Designing a minibinder against a winged helix-turn-helix protein

An arginine stands out at this site on the winged helix-turn-helix domain-containing protein. It projects from a helix beside a hydrophobic patch, offering a positive charge, hydrogen-bond donors and a long stem to pack against.

Target sequence: MTKHTSRFKNPLCPRAFRLMLALLNAPRSREECDRLAPASNSPHYIGILKKRLNLELPCERVPFITRDGTKSWYGRYHATPADKAKMREYLANVKAANDAQEKAPKGRG

Starting binder, 84 residues: NEEDYKNYILMENMIDVLEKEIEIYKKIKKKGKKPPKGPSPSKKSILKLMKEIYKYGKAKFKGNKKIRKYFNKEMKELLKKLLQ

The predicted pose of the binder on its target:
Amino acid sequence: MTKHTSRFKNPLCPRAFRLMLALLNAPRSREECDRLAPASNSPHYIGILKKRLNLELPCERVPFITRDGTKSWYGRYHATPADKAKMREYLANVKAANDAQEKAPKGRG
Amino acid sequence: NEEDYKNYILMENMIDVLEKEIEIYKKIKKKGKKPPKGPSPSKKSILKLMKEIYKYGKAKFKGNKKIRKYFNKEMKELLKKLLQ
Repeated sequence: MTKHTSRFKNPLCPRAFRLMLALLNAPRSREECDRLAPASNSPHYIGILKKRLNLELPCERVPFITRDGTKSWYGRYHATPADKAKMREYLANVKAANDAQEKAPKGRG
Repeated sequence: NEEDYKNYILMENMIDVLEKEIEIYKKIKKKGKKPPKGPSPSKKSILKLMKEIYKYGKAKFKGNKKIRKYFNKEMKELLKKLLQ
């Protein structure tokens, strides 16, 4: 009971929320996450998503060669089907909580 | 009020994410010969995300006609941008 209400009553911070939406759409490199959050430390917000929504968000090491010929890697986060289901559950539960809040409207006063 | 402000910021963040996704998609399409590294958004995946965001925003902003009207307008404009 308390776990359910705690997880869905505290909205994700804007940067984590934006990354969740982006990961629903496609896998994202750290560089892409930095642009989308936006942040210089997007892995911090990926960590927030993992913890808050109990996600795996596996990070693939993608090899590449730099302009000077050096072999390197970057990380690419994937949302598994189970991760996406949890993300969609978050969207559904936040909607229900906000509907309940809207039924005590301030705009009547 | 604070709730309206929070909803406006939430709406702006959803619109901005979609706009950025569309920009990435169009940049790849425009260049034509070298995709960015790794998988990138497709038109189909962006349309799916737009449908999910629209459903969420429609429910989220139900109690505020001004924000709902603006949200609907912005979503319509983003769809036009994606399809042109």

The structures and binding effects described here may be plausible, but all are computed and none is measured.

At the start, binder helix 1 surrounds that arginine, target R18, with N13, D16 and V17, while binder E21 reaches target N25 and R28. Binder helix 2 lays L49, I53 and Y56 across the hydrophobic patch (target F17, L21, L24, L91 and V94) and pairs its E52 with target R88. Each trial is built on and compared with the current lead, initially this design.

Trial 1. S45Q+A59L is predicted to impair binding severely. In helix 2, binder S45 hydrogen-bonds to target N25, whereas the longer glutamine only grazes it. Binder L59 gains contact with target V94 and a backbone hydrogen bond to target N98, but binder K60 loses its own bond to N98. Position 45 may need a short side chain, though either substitution could be responsible.

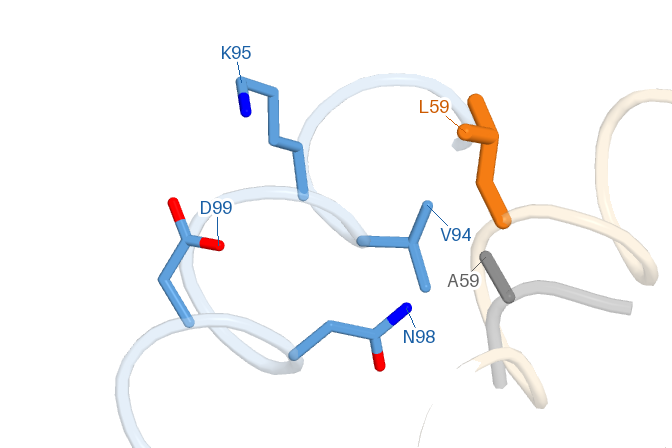
A59L beside target V94, K95 and N98, with the old side chain gray, the new one orange and target residues blue. Only one of the repeated predictions is pictured each time, with dashes for its possible hydrogen bonds; some don't hold up in repeat predictions, and the text doesn't count them.

Trial 2. I46F+Y56R ranks far lower. Binder I46 only brushes target N25, but Y56 rests against target F17, L91 and V94. The variant has no reliable placement on the target. A charge in that hydrophobic patch is a plausible cause, as is extra bulk at position 46.

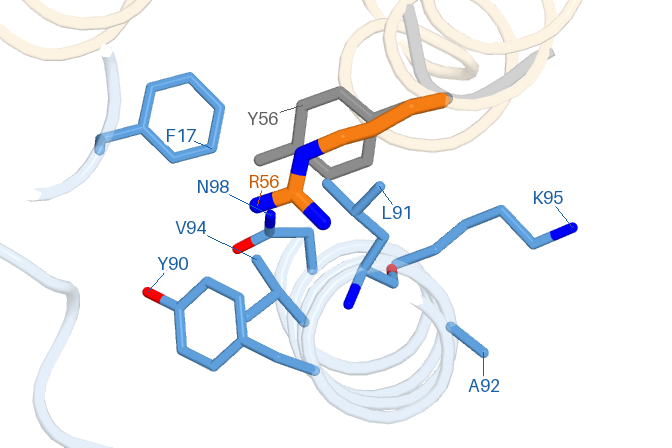
Y56R laid onto the earlier design's pose, near target F17, L91 and V94.

Trial 3. With K20Y+K37I, the design is much less likely to bind, by the model. Binder K20 in helix 1 touches target L36 and lies near the like charge of R18, while binder K37 in the loop leans on target Y74. Removing a repulsion might seem helpful, yet no dependable complex emerges, and the old contacts do not explain why.

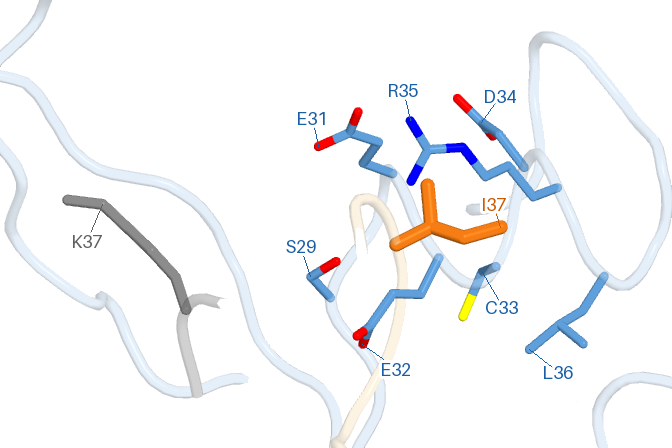
K37I overlaid on the earlier pose, with target E31, E32 and R35.

Trial 4. K48R+E52D is predicted to improve binding and becomes the current lead. Both helix 2 positions face target R88. The shorter D52 keeps the salt bridge and packing, and R48 adds contact with R88 despite their shared charge. Arginines can stack their flat guanidinium groups, especially with a carboxylate nearby, which may explain the gain, although neither substitution is tested alone. Binder K60 loses its hydrogen bond to target N98.

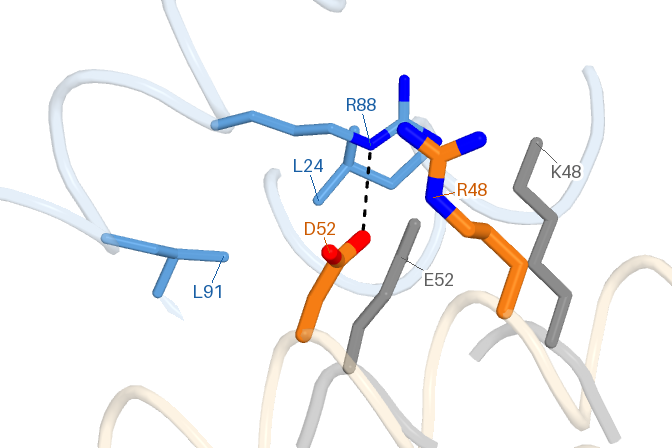
K48R+E52D with target L24, R88 and L91.

Trial 5. I9E+N13S ranks worse. In helix 1, E9 reaches target P14, where I9 had no consistent contact, and S13 keeps the asparagine's hydrogen bond and packing with target R18. Binder D16 gains packing against R18, but the backbone of binder I46 loses a hydrogen bond to target N25. That loss may outweigh the additions.

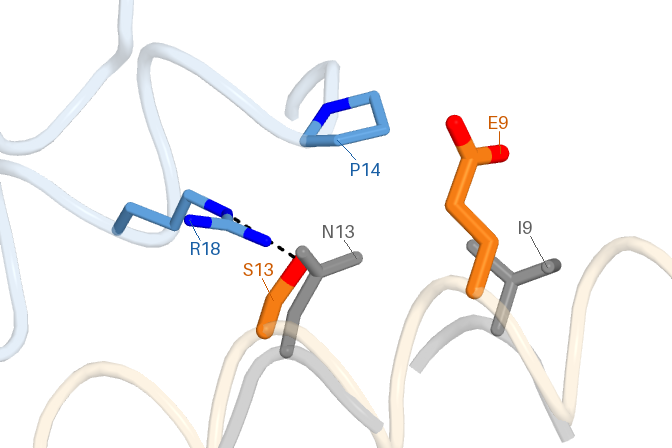
I9E+N13S beside target P14 and R18.

Trial 6. N13S+E21D is predicted to be tolerated, with no real change, so the current lead stays. Binder S13 again holds target R18. Binder D21 retains the hydrogen bond to target N25 and the salt bridge to R28, but gives up the glutamate's packing on N25. Helix 1 gains contacts with target P14, R18 and A22 without a net benefit.

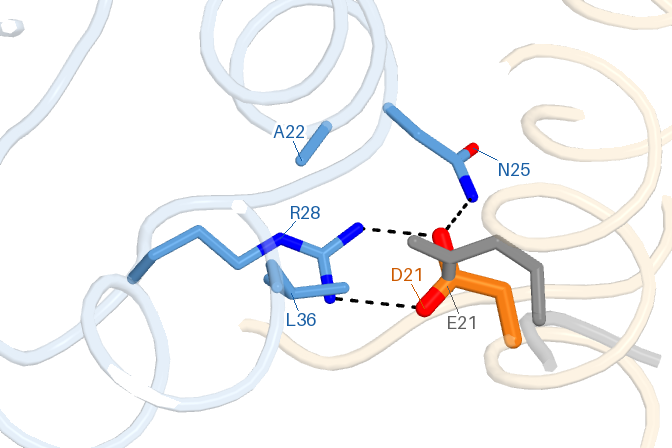
E21D among target A22, N25, R28 and L36.

Trial 7. K60M+N72D is predicted to be highly damaging. Methionine at binder position 60 touches target V94 as lysine did, and position 72 in helix 3 makes no lasting target contact in either form. Nevertheless the binder shifts, losing the I46 backbone bond to target N25 and the R48 packing on target R88. Contacts at the substituted positions do not account for this movement.

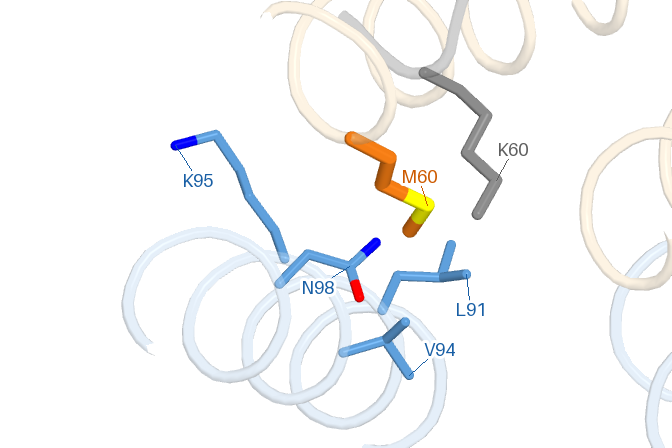
K60M near target L91, V94, K95 and N98.

Trial 8. I24V+G38H ranks about level with the current lead and is not kept. Shortening binder I24 removes a faint contact with target R28, while H38 in the binder loop packs against target R76 and hydrogen-bonds to it, where glycine hardly reached. An added hydrogen bond does not guarantee a better prediction.

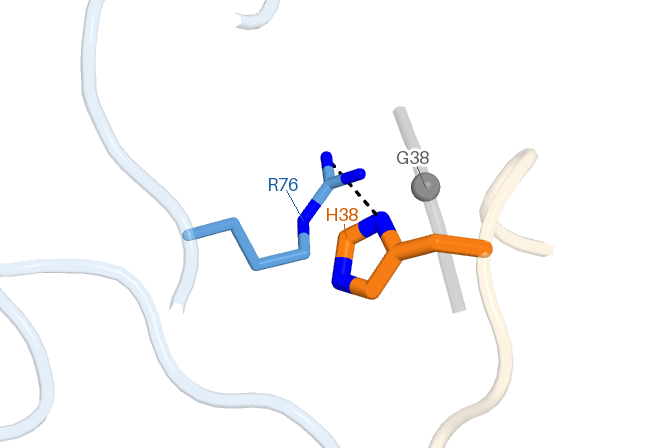
G38H beside target R76.

Trial 9. E21F+D52E ranks far worse. The model cannot place this variant with confidence. Phenylalanine can reproduce neither the hydrogen bond from binder E21 to target N25 nor its salt bridge to R28. Since D52E restores a residue that paired with target R88 at the start, E21F is the likelier cause, though it is not isolated.

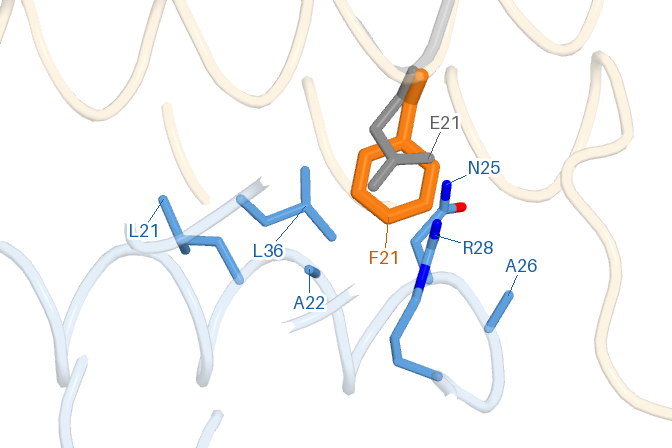
E21F superimposed on the earlier pose, with target N25, R28 and L36.

Trial 10. K43L+D52Y makes the design far less likely to bind, by the model. Binder K43 has no regular target partner, whereas D52 forms the salt bridge to target R88. No trustworthy pose is found, plausibly because a bulky, neutral tyrosine leaves binder R48 and target R88 without their compensating negative charge.

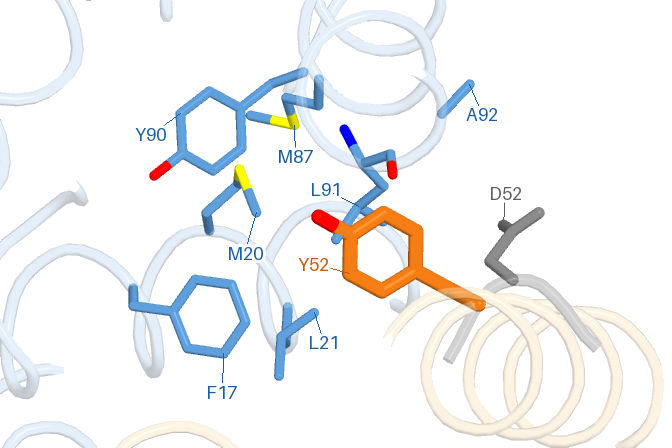
D52Y laid onto the earlier pose, near target F17, L21 and L91.

Trial 11. L10A+Y56F is predicted to impair binding greatly. Binder L10 and Y56 both touch target F17, from different helices. Alanine removes most of one side chain and phenylalanine removes the other's hydroxyl, leaving the binding mode uncertain. Lost cover over F17 is a reasonable explanation, but the hydroxyl may matter too.

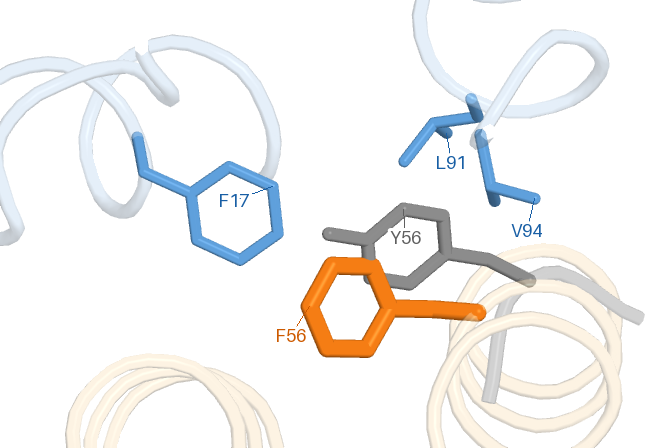
Y56F overlaid on the earlier pose, with target F17, L91 and V94.

Trial 12. K37E+L49F ranks much lower. Binder L49 nestles among target L21, L24 and N25, but F49 makes no stable contact, and E37 loses the lysine's slight contact with target Y74 and R76. The binder moves, breaking hydrogen bonds from its N13 to target R18 and from its S45 and I46 to target N25. The ring is perhaps too large for the leucine's space.

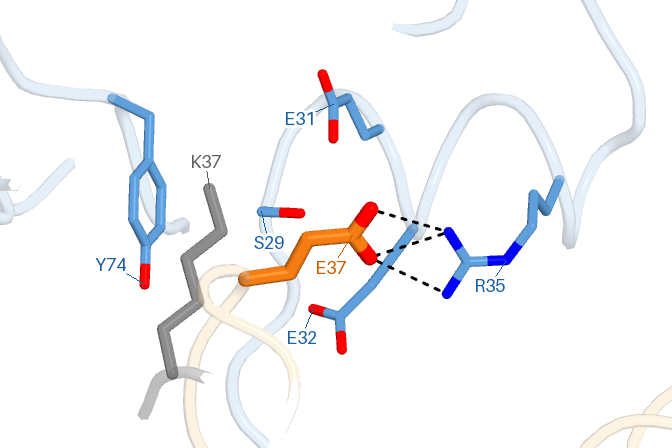
K37E with the old binder laid onto the new pose, near target E31, R35 and Y74.

Trial 13. E21D+P39S is predicted to be advantageous, and both substitutions join the current lead. Binder D21 keeps the bonds to target N25 and R28, while loop residue S39 only skims target P27, against which proline packed. Binder D16 and V17 gain packing on target R18 and A22, respectively. Both gains also appear in trial 6, suggesting that the shorter acid lets helix 1 settle closer. That trial is neutral, however, so the accompanying substitution seems to matter.

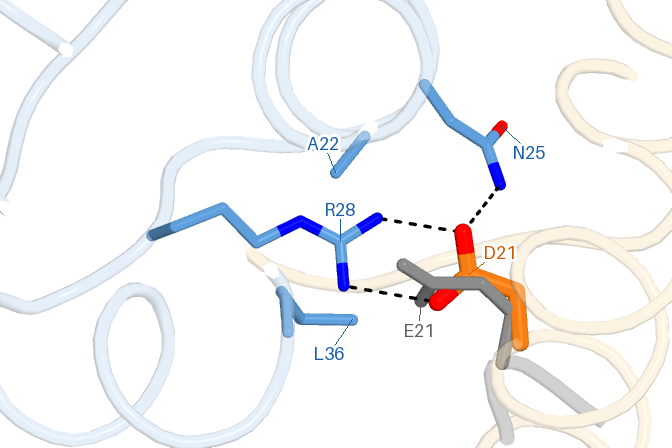
E21D with target A22, N25, R28 and L36.

Trial 14. K6Y+I9E ranks lower. Neither original helix 1 residue engages the target consistently. Now Y6 touches target P11 and hydrogen-bonds to the backbone of L12, and E9 meets target P14. These added contacts do not explain the decline, though both trials containing I9E rank worse.

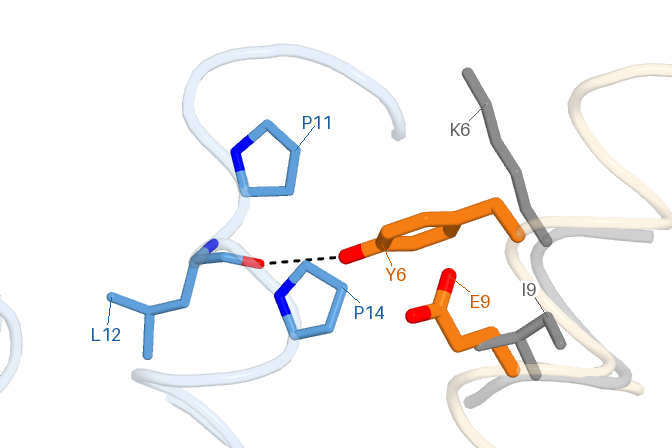
K6Y+I9E beside target P11, L12 and P14.

Trial 15. K6Y+N13S is predicted to be very damaging. Binder K6 has no persistent target contact, N13 hydrogen-bonds to target R18, and the variant yields no convincing pose. Each substitution has made target contacts in other combinations, so the size of this loss is unexplained.

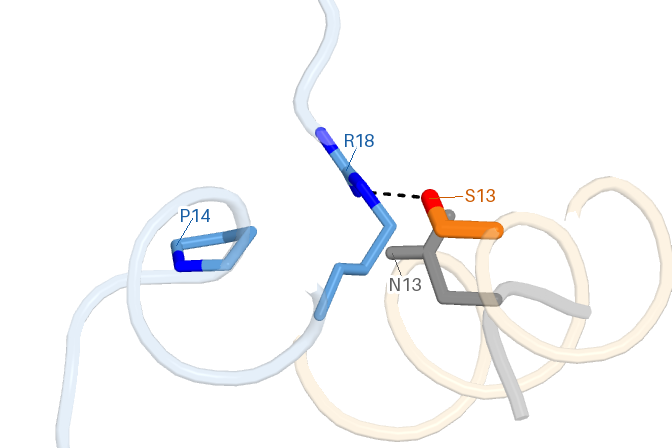
N13S superimposed on the earlier pose, with target P14 and R18.

Trial 16. S39L+R48D leaves predicted binding essentially unchanged and is not carried forward. Binder L39 exchanges the serine's light touch on target P27 for packing against R76. Binder D48 loses contact with target R88, removing both packing and repulsion. These effects may cancel, and arginine at position 48 appears dispensable here.

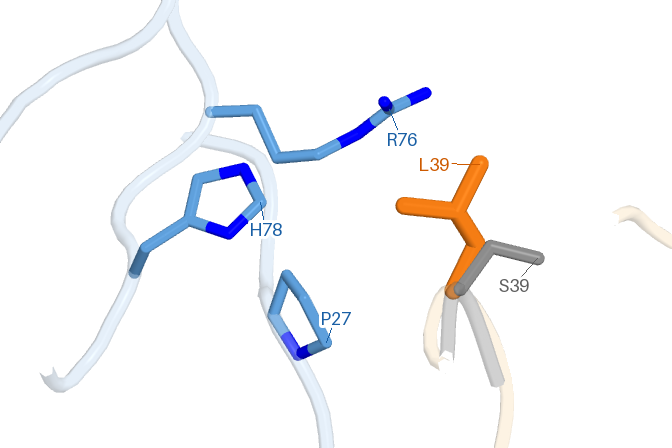
S39L near target P27, R76 and H78.

The best design overall comes from trial 13. It carries E21D+P39S+K48R+E52D, ranks higher than the start and has a confidently predicted interface.

Final sequence: NEEDYKNYILMENMIDVLEKDIEIYKKIKKKGKKPPKGSSPSKKSILRLMKDIYKYGKAKFKGNKKIRKYFNKEMKELLKKLLQ

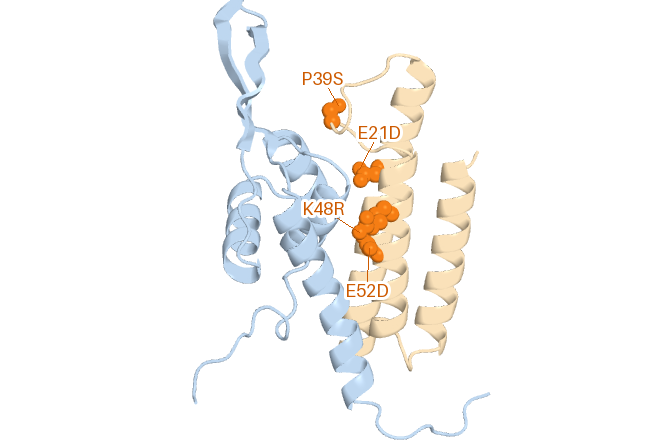
The final complex, with the target pale blue, the binder pale orange and the side chains from E21D+P39S+K48R+E52D as orange spheres.

For this target, the predictions favor a closely fitted hydrophobic center. Binder L10, M14 and V17 in helix 1, with L49, I53 and Y56 in helix 2, cover the patch around target F17 and L21. Around it they favor acids facing arginines: binder D16, D21 and D52 against target R18, R28 and R88, respectively. Small polar side chains supply hydrogen bonds, from binder N13 to target R18 and from binder S45 to target N25, which also bonds to the backbone of binder I46. Binder positions 24, 38, 39 and 48 appear more permissive.

Because the substitutions come in pairs, the cautions are inferences. The predictions argue against aromatic rings at binder positions 21, 49 and 52, a longer side chain at 45, and trimming L10 or replacing Y56. They favor preserving the central fit and its salt bridges over adding contacts at the rim.